Antibody substitutions against the SH3b domain of Listeria p60

The target is the SH3b domain of probable endopeptidase p60 from Listeria grayi: KVEKSVSATWLNVRHAPDANEKILTSLKGRTVVKVESSEANGWNKISFDNGKTGYVNGKYLSDAK

The starting antibody Fv, numbered sequentially along each chain, is: VH: QVQLVQSGAEVKKPGSSVKVSCKASGGSFRDKDIHWVRQAPGQGLEWMGEIFPAKGETDYNQRFKGRVTITADESTSTAYMELSSLRSEDTAVYYCAREPDDDEDYRGLIWGQGTLVTVSS VL: DIVMTQTPLSLSVTPGQPASISCRSSQSLLDPDVPISLHWYLQKPGQSPQLLIYEASNRFSGVPDRFSGSGSGTDFTLKISRVEAEDVGVYYCMQQQVLPLTFGQGTKLEIK

A model of the two together, with the target as the first chain:
């Protein structure tokens, strides 16, 4: 369980850990999320905003400042 | 929608500094990046840098490194851009800009009215 | 830095006729993880820029439907189906996908 920050200006959050899966929402840059798990393919399951969950590409997550 | 209101025009001498203010009214302040962009007379737009007010985190265009300082004051919902060691080439209109309010899902930037800074001897 | 290149740099258009402005980025803005942050602005004479189109194709509030945007990757287009006198000014594209933010050179639209 690790806090990370979105490093893109906006980052798509998907319902499953693949770029072809449905987009649930997008998170603004600098948003802090909690990483619940990391997939071997680089996708991270995150929790955010009132306990919502989804998957983002981990290459756009950085250590929270 | 938030409105960005900037301080008035300034005339400065080479070698001095200018500090331009940008007050956000009618919307939230702390959770949106504030950008600064300038436009020299008859020229295009040039991004100078940004600040995230809630954390005071800044990013600067390297073309201005060491001369630009961007700050924010949450208590007055005001961002500031200070440009030092002014040269005549710094004569420009300086804009602040910010993303629209969240409740509309809009992206892009909305702009202040601009502040003319004239650098002349 | 991503270089944004607009063509043409100026347009002279008869009222009621269409106009089209191209914006090309030096590297692809297509990224499945990031919404396309390519935006169009109009700077009317003596005014600050105003947002017209966000994320390549969405009209901002109050923008007439004669304005439309399209494109992906490196090639983006702003179209005005019928130019009106109030449309005069300089049009800029901007990428907001990576820092530093960069703008096209601008396209000046005039009525002839």
């Amino acid at each position: 369980k690790v806090e990370k920050s979105v490093s893109a200006t906006w980052l798509n959050v998907r319902h499953a850990p693949d770029a072809n899966e449905k987009i649930l929402t997008s998170l603004k840059g600098r948003t802090v999320v909690k990483v619940e798990s990391s997939e071997a393919n680089g996708w991270n399951k995150i929790s955010f905003d009132n306990g919502k969950t989804g998957y983002v590409n981990g290459k756009y997550l950085s250590d929270a400042k | 929608q938030v409105q960005l209101v900037q301080s008035g025009a300034e005339v400065k001498k080479p070698g001095s500094s200018v500090k331009v203010s940008c007050k956000a009214s009618g919307g939230s302040f702390r959770d949106k990046d504030i950008h600064w962009v300038r436009q020299a007379p008859g020229q295009g737009l040039e991004w100078m840098g940004e600040i995230f007010p809630a954390k005071g985190e800044t990013d600067y265009n390297q073309r201005f490194k060491g001369r630009v300082t961007i700050t924010a004051d949450e208590s007055t919902s005001t961002a500031y851009m200070e440009l030092s060691s002014l040269r005549s080439e710094d004569t420009a209109v300086y804009y602040c800009a910010r993303e629209p309010d969240d409740d509309e899902d809009y992206r892009g930037l909305i702009w202040g009215q601009g502040t003319l800074v004239t650098v002349s001897s | 830095d991503i270089v944004m290149t607009q063509t043409p740099l100026s347009l002279s258009v008869t009222p009621g006729q269409p106009a089209s402005i191209s914006c090309r980025s030096s590297q692809s803005l297509l990224d499945p993880d990031v919404p396309i942050s390519l935006h169009w602005y109009l700077q009317k004479p003596g005014q600050s820029p105003q947002l017209l189109i966000y994320e390549a194709s969405n009209r901002f509030s109050g923008v007439p439907d004669r304005f439309s945007g399209s494109g992906s990757g490196t090639d983006f287009t702003l179209k005005i189906s019928r130019v009106e006198a109030e449309d005069v000014g300089v049009y800029y594209c901007m990428q907001q996908q990576v820092l530093p933010l960069t703008f096209g050179q601008g396209t000046k639209l005039e009525i002839k």

Every structure and every effect on binding described here comes from computation, not experiment.

Q: Round 1 changes heavy Phe52, which rests against target Arg30, and light Val34, against target Tyr60. Do heavy Phe52Asp and light Val34Pro make the antibody a weaker binder?

A: Yes, weaker, by prediction. No reliable pose emerges to show why. The starting design stays the parent sequence, which changes only when a round improves on it.

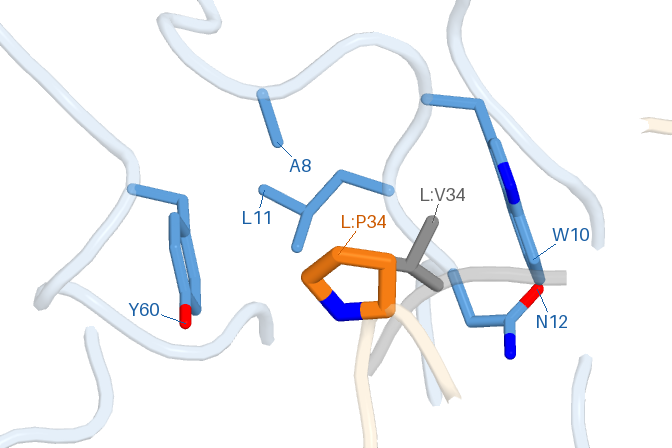
Light Val34Pro, with the old side chain gray, the new one orange, and target residues including Trp10, Asn12 and Tyr60 blue. Only one of the repeated predictions is pictured each time, with dashes for its possible hydrogen bonds; some don't hold up in repeat predictions, and the text doesn't count them.

Q: Heavy Arg107 touches target Trp10, and light Val34 target Tyr60. Light Pro32 meets target Ala19 and hydrogen-bonds through its backbone to target Asn12 and Arg14. Is binding impaired by heavy Arg107Tyr with light Pro32Glu and Val34Glu?

A: Yes, predicted binding is severely impaired. Without a trustworthy structure, the blame cannot be divided.

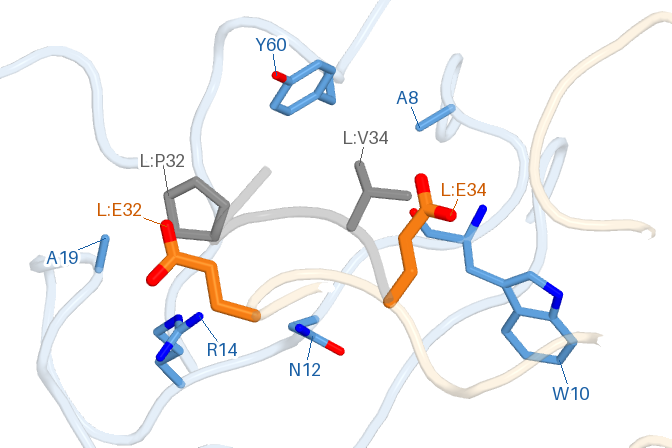
Light Pro32Glu and Val34Glu near target Asn12, Arg14, Ala19 and Tyr60.

Q: Heavy Asp31 grazes target Lys28, heavy Asp33 forms salt bridges with target Lys28 and Arg30, and heavy Glu57 also pairs with that arginine. Do heavy Asp31Asn, Asp33Leu and Glu57Lys affect binding?

A: They seem to: predicted binding weakens. The pose is uncertain, but removing acids and adding a lysine probably suits this positive patch poorly.

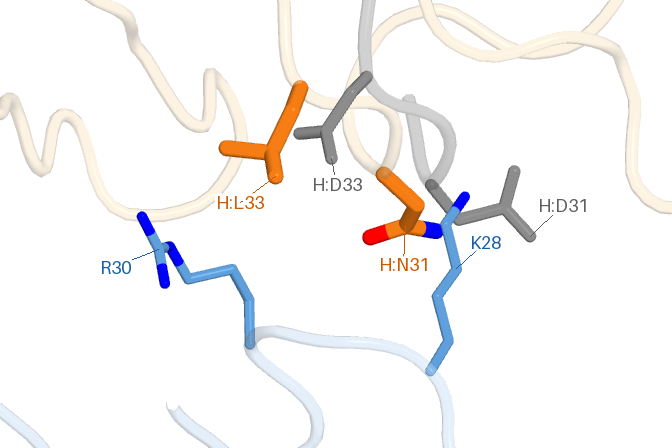
Heavy Asp33Leu and Asp31Asn near target Lys28 and Arg30.

Q: Heavy Glu50 pairs with target Arg30, heavy Arg107 meets target Trp10, and light Pro35 lies against target Trp10 and Asn12. Do heavy Glu50Trp and Arg107Val with light Pro35Leu weaken or strengthen binding?

A: They weaken it in the model. No dependable pose results, though losing another partner for target Arg30 may contribute.

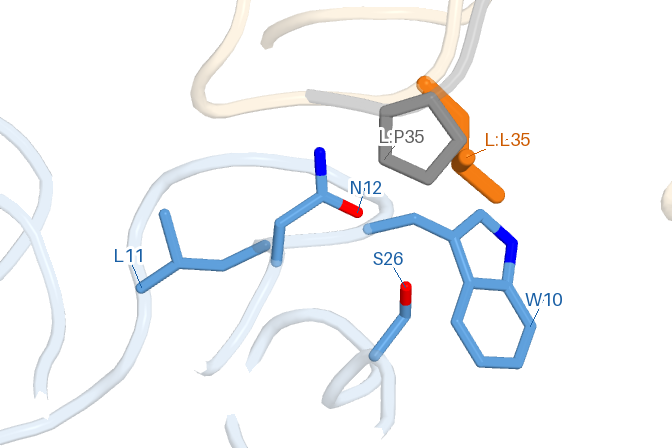
Light Pro35Leu near target Trp10, Asn12 and Ser26.

Q: Light Asp33 hydrogen-bonds to target Asn12 and Asn57 and touches target Tyr60. Is light Asp33His favourable alongside heavy Phe52Glu and Arg107Val, which replace contacts with target Arg30 and Trp10?

A: The prediction is about neutral, so the parent sequence stays. Light His33 keeps those contacts and adds target Trp43. Heavy Glu52 bridges to target Lys28 and Arg30. Heavy Val107 lets go of target Trp10, which heavy Asp105 and Tyr106 now touch. Gains and losses may cancel.

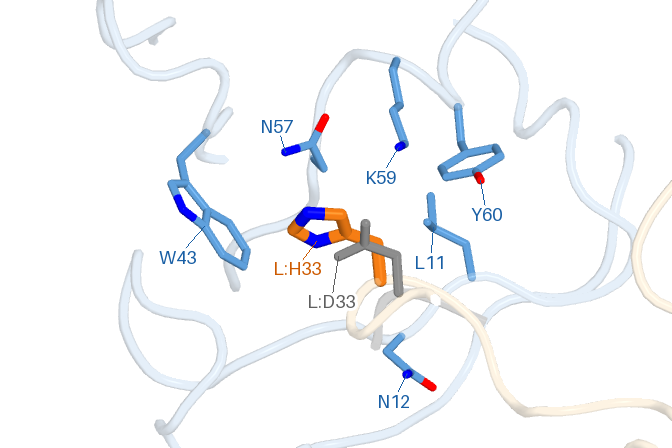
Light Asp33His near target Asn12, Trp43, Asn57 and Tyr60.

Q: Heavy Asp33, Phe52 and Glu57 all contact target Arg30. How does a variant with heavy Asp33Tyr, Phe52Asp and Glu57Asp compare with the parent sequence?

A: It is predicted to underperform badly, with no convincing pose. Removing one acid and shortening another may break salt bridges that the new aspartate cannot replace.

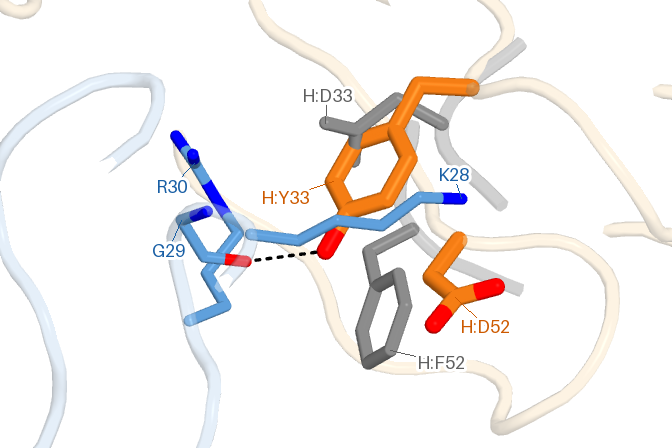
Heavy Asp33Tyr and Phe52Asp near target Lys28 and Arg30.

Q: Light Pro32 engages target Asn12, Arg14 and Ala19, while light Gln97 brushes target Thr9. Do light Pro32Asn and Gln97Gly make a weaker binder?

A: Yes, a much weaker one is predicted. The structure is unresolved, but both substitutions add flexibility, and proline's ring may be what positions its backbone for hydrogen bonding.

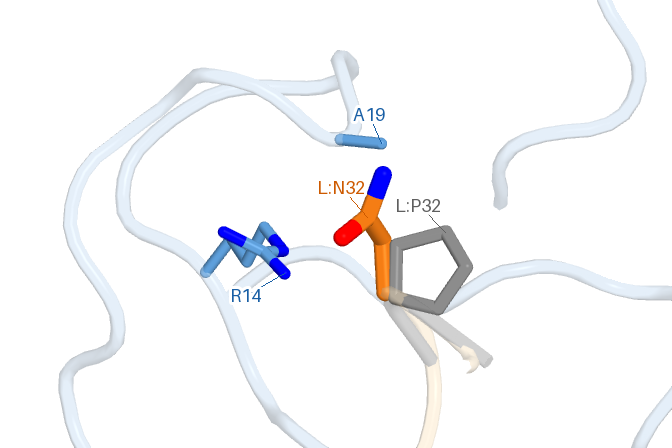
Light Pro32Asn near target Arg14 and Ala19.

Q: Is binding impaired by heavy Arg107Val, at the contact with target Trp10, and light Pro32Trp, at the contact with target Asn12, Arg14 and Ala19?

A: Yes, greatly, in the model, and no pose is credible. Heavy Arg107Val also appears in the neutral round, so suspicion falls on losing the proline.

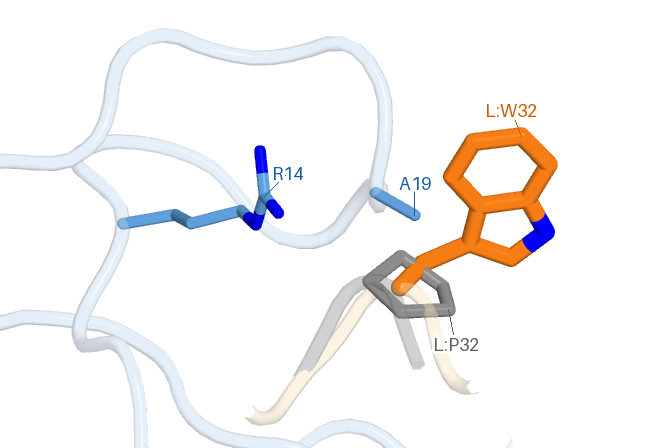
Light Pro32Trp near target Arg14 and Ala19.

Q: Heavy Lys32 only skims target Lys28. Does heavy Lys32Tyr affect binding?

A: It seems to: predicted binding improves, and the substitution joins the parent sequence. Tyrosine's contact is just as marginal, so contacts do not explain the gain. Removing a positive charge near target Lys28 may ease repulsion.

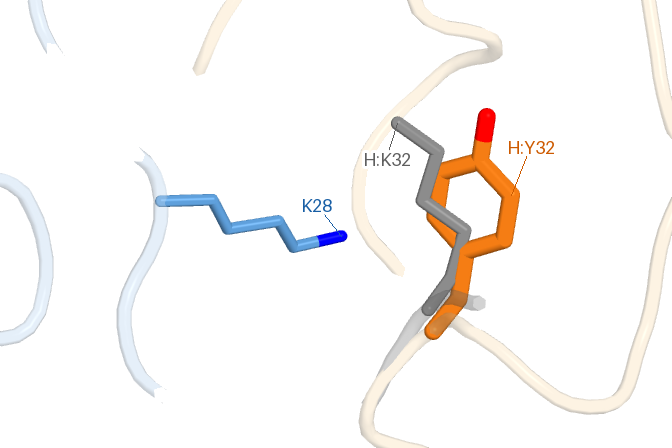
Heavy Lys32Tyr near target Lys28.

Q: Heavy Lys55 and Asp102 have no lasting target contact, and light Gln97 brushes target Thr9. Do heavy Lys55Thr and Asp102Val with light Gln97Glu weaken or strengthen binding?

A: They strengthen predicted binding, and all three carry forward. Heavy Val102 now leans on target Lys28, while the other two gain no contacts. Nonpolar packing along the lysine's carbon chain may help, though this round cannot isolate it.

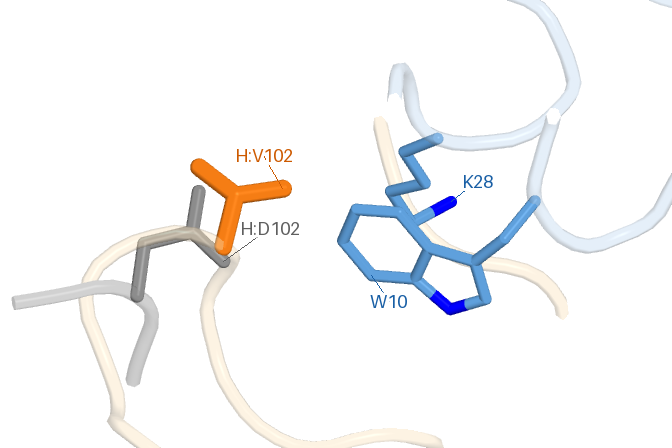
Heavy Asp102Val near target Trp10 and Lys28.

Q: Heavy Asp33 pairs with target Arg30, while heavy Tyr106 has no consistent partner. Are heavy Asp33Tyr and Tyr106Ser favourable?

A: No, they are predicted to be unfavourable. The antibody sits differently, with heavy Tyr33 against target Ala64 and heavy Ser106 grazing target Arg30. The lost salt bridge may help anchor the earlier pose.

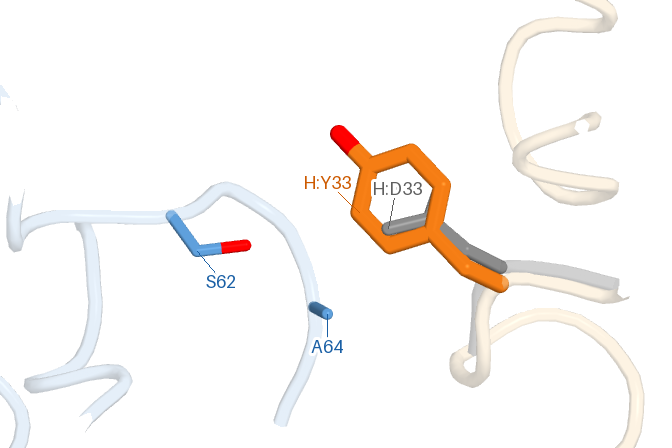
Heavy Asp33Tyr near target Ser62 and Ala64, with the old binder laid onto the new pose.

Q: Light Val34 touches target Tyr60, and light Glu97 skims target Thr9. How do light Val34Leu and Glu97Phe fare against the parent sequence?

A: They are predicted to outperform it, and both are kept. Light Leu34 reaches target Leu11 as well as Tyr60, and its backbone hydrogen-bonds to target Asn12. Light Gln96 settles against target Thr9, while light Phe97 makes no stable contact. The longer leucine plausibly fills the space better, but neither substitution is tested alone.

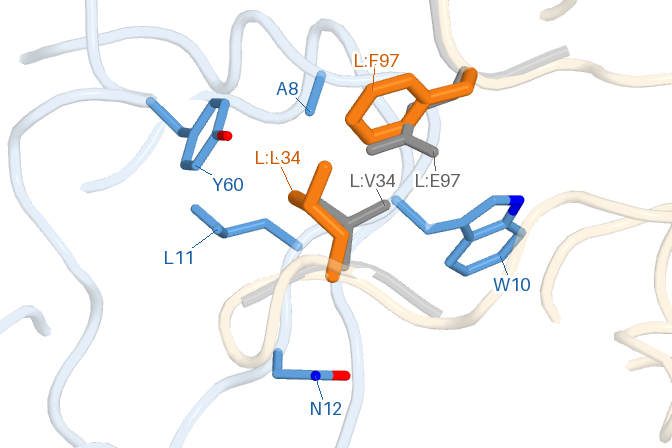
Light Val34Leu and Glu97Phe with target Leu11, Asn12 and Tyr60.

Q: Light Ser37 has no regular contact with the target. Does light Ser37Met make a weaker binder?

A: Yes, weaker, as modelled. Methionine reaches target Trp10, and heavy Glu50 regains its bridge to target Arg30. However, heavy Val102 loses target Trp10 and light Pro32 loses target Ala19. The added bulk may displace more useful packing.

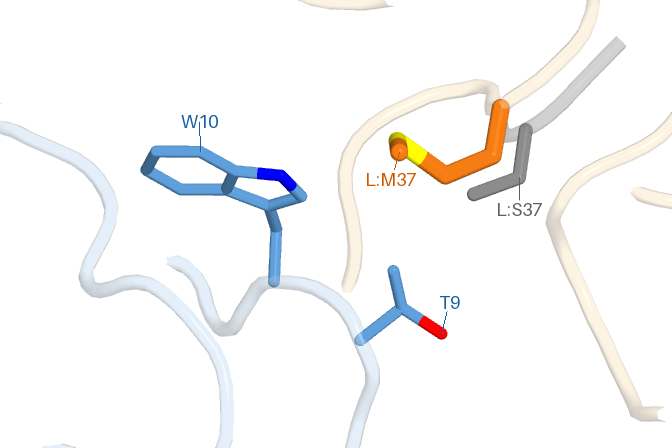
Light Ser37Met near target Thr9 and Trp10.

Q: Heavy Phe52 lies against target Arg30. Is binding impaired by heavy Phe52Tyr?

A: No, predicted binding is roughly preserved, and the parent sequence keeps phenylalanine. Tyrosine meets the same arginine, so either ring seems to serve, although the backbones of light Leu34 and Gln96 lose hydrogen bonds to target Asn12 and Thr9.

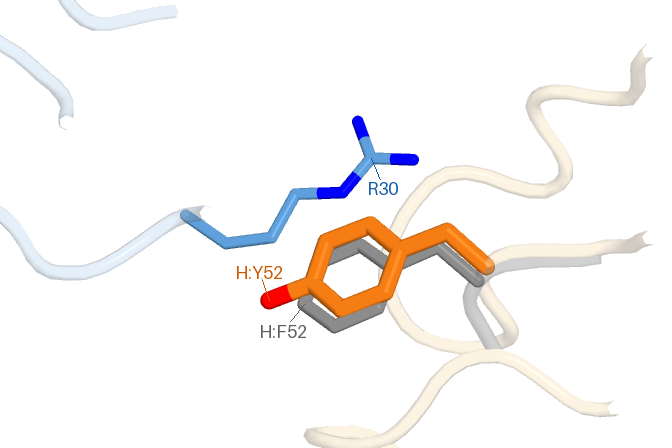
Heavy Phe52Tyr near target Arg30.

Q: Light Gln96 touches and hydrogen-bonds to target Thr9, while light Ser37 and Val98 lack stable contacts. Do light Ser37Met, Gln96Ala and Val98Phe affect binding?

A: They seem to: computed binding weakens. Light Ala96 keeps the backbone bond but loses the packing, light Met37 meets target Thr9 and Trp10, and light Phe98 grazes target Tyr60. Heavy Asp31 loses its backbone bond to target Lys28. Methionine, unfavourable alone, probably contributes.

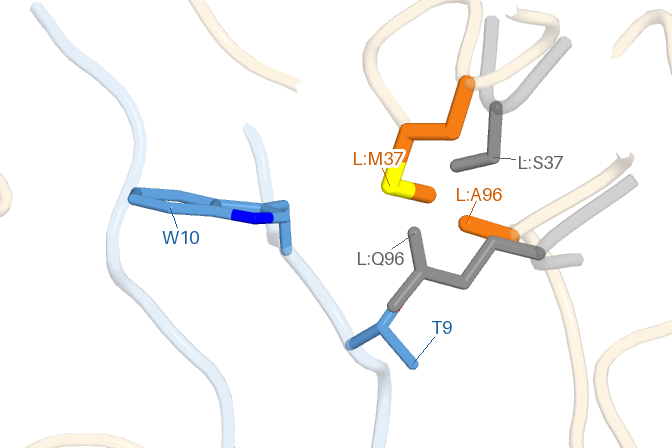
Light Gln96Ala and Ser37Met near target Thr9 and Trp10.

Q: Heavy Phe52 rests on target Arg30, and light Val98 has no settled partner. Do heavy Phe52Asp and light Val98Phe weaken or strengthen binding?

A: They weaken predicted binding. Heavy Asp52 bridges to target Lys28, other salt bridges form, and light Phe98 meets target Ala8 and Tyr60. Yet heavy Asp31 and Tyr32 lose contacts with target Lys28, and heavy Val102 with target Trp10. Extra charge pairs apparently fail to repay these losses and the missing ring.

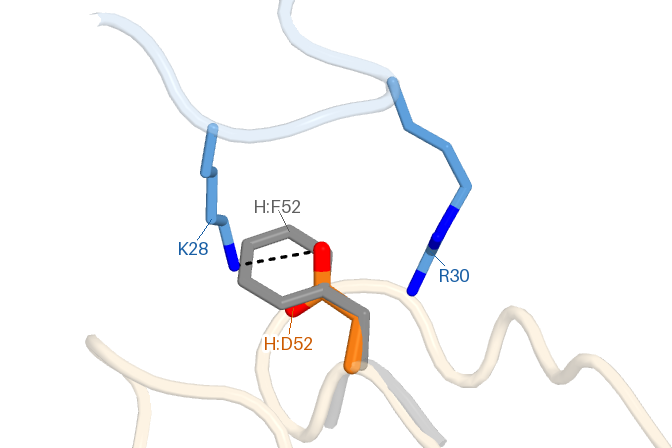
Heavy Phe52Asp near target Lys28 and Arg30, with the old binder laid onto the new pose.

Q: Heavy Arg107 touches target Trp10, and light Leu34 engages target Leu11, Asn12 and Tyr60. Are heavy Arg107Lys and light Leu34Thr favourable?

A: No, the prediction is unfavourable. Heavy Lys107 still meets target Trp10, but light Thr34 trades leucine's contacts for that tryptophan, which heavy Val102 releases. Threonine is probably too short and polar here, though lysine may share the blame.

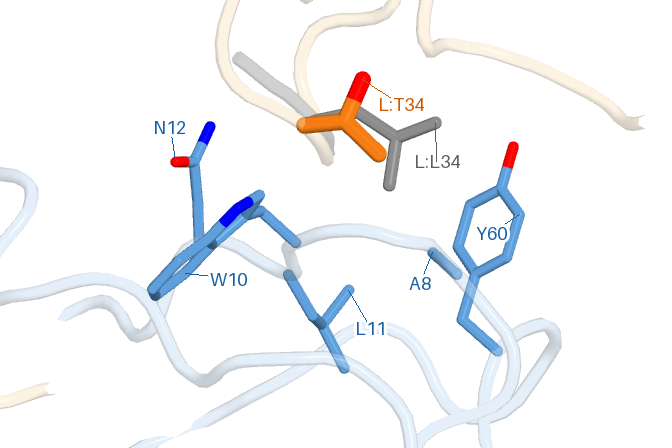
Light Leu34Thr near target Trp10, Leu11 and Tyr60.

Q: Light Asp33 contacts target Asn12, Asn57 and Tyr60, and by now forms a salt bridge with target Lys59. How does light Asp33Ile compare with the parent sequence?

A: It is predicted to fall far short, and no reliable pose emerges. Unlike aspartate or histidine, isoleucine has no side-chain group to hydrogen-bond with target Asn57, and its branching may disturb the backbone pairing with target Asn12.

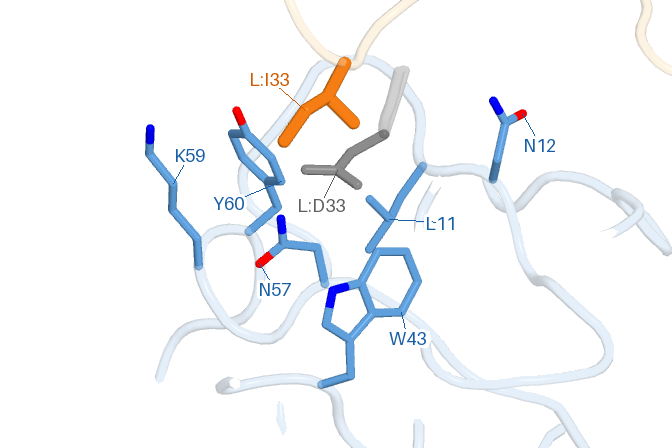
Light Asp33Ile near target Asn12, Asn57, Lys59 and Tyr60.

The best design carries heavy Lys32Tyr, Lys55Thr and Asp102Val with light Val34Leu and Gln97Phe. Its predicted binding is far better than the starting design's, and its interface is modelled with moderate confidence. Its sequence is: VH: QVQLVQSGAEVKKPGSSVKVSCKASGGSFRDYDIHWVRQAPGQGLEWMGEIFPATGETDYNQRFKGRVTITADESTSTAYMELSSLRSEDTAVYYCAREPDVDEDYRGLIWGQGTLVTVSS VL: DIVMTQTPLSLSVTPGQPASISCRSSQSLLDPDLPISLHWYLQKPGQSPQLLIYEASNRFSGVPDRFSGSGSGTDFTLKISRVEAEDVGVYYCMQQFVLPLTFGQGTKLEIK

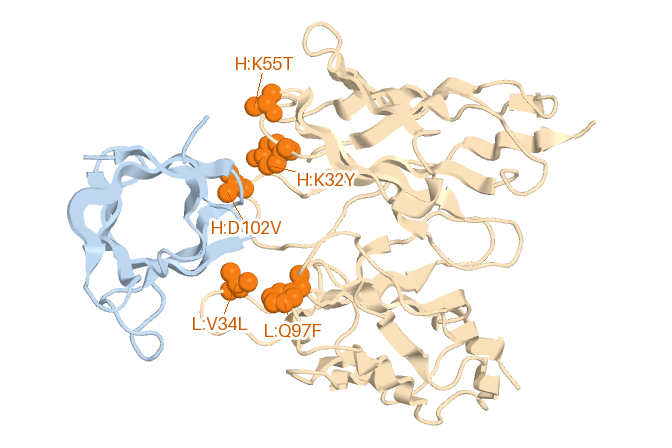
The final complex, with the target pale blue, the binder pale orange, and side chains that differ from the start as orange spheres.

Around target Lys28 and Arg30, the predictions favour a mixture of charge and packing: acids at heavy 33 and 57, an aromatic ring at heavy 52, and tyrosine over lysine at heavy 32. Valine at heavy 102 spans target Lys28 and Trp10, and heavy Arg107 and light Pro35 also cover that tryptophan.

Along target Asn12, Asn57 and Tyr60, they favour proline at light 32, a hydrogen-bonding side chain at light 33 and leucine at light 34, with light Gln96 holding target Thr9 nearby. Several of these preferences rest on combined substitutions. The predictions argue against replacing that proline, putting an aliphatic residue at light 33, stripping the acids around target Arg30, or crowding target Trp10 with methionine at light 37.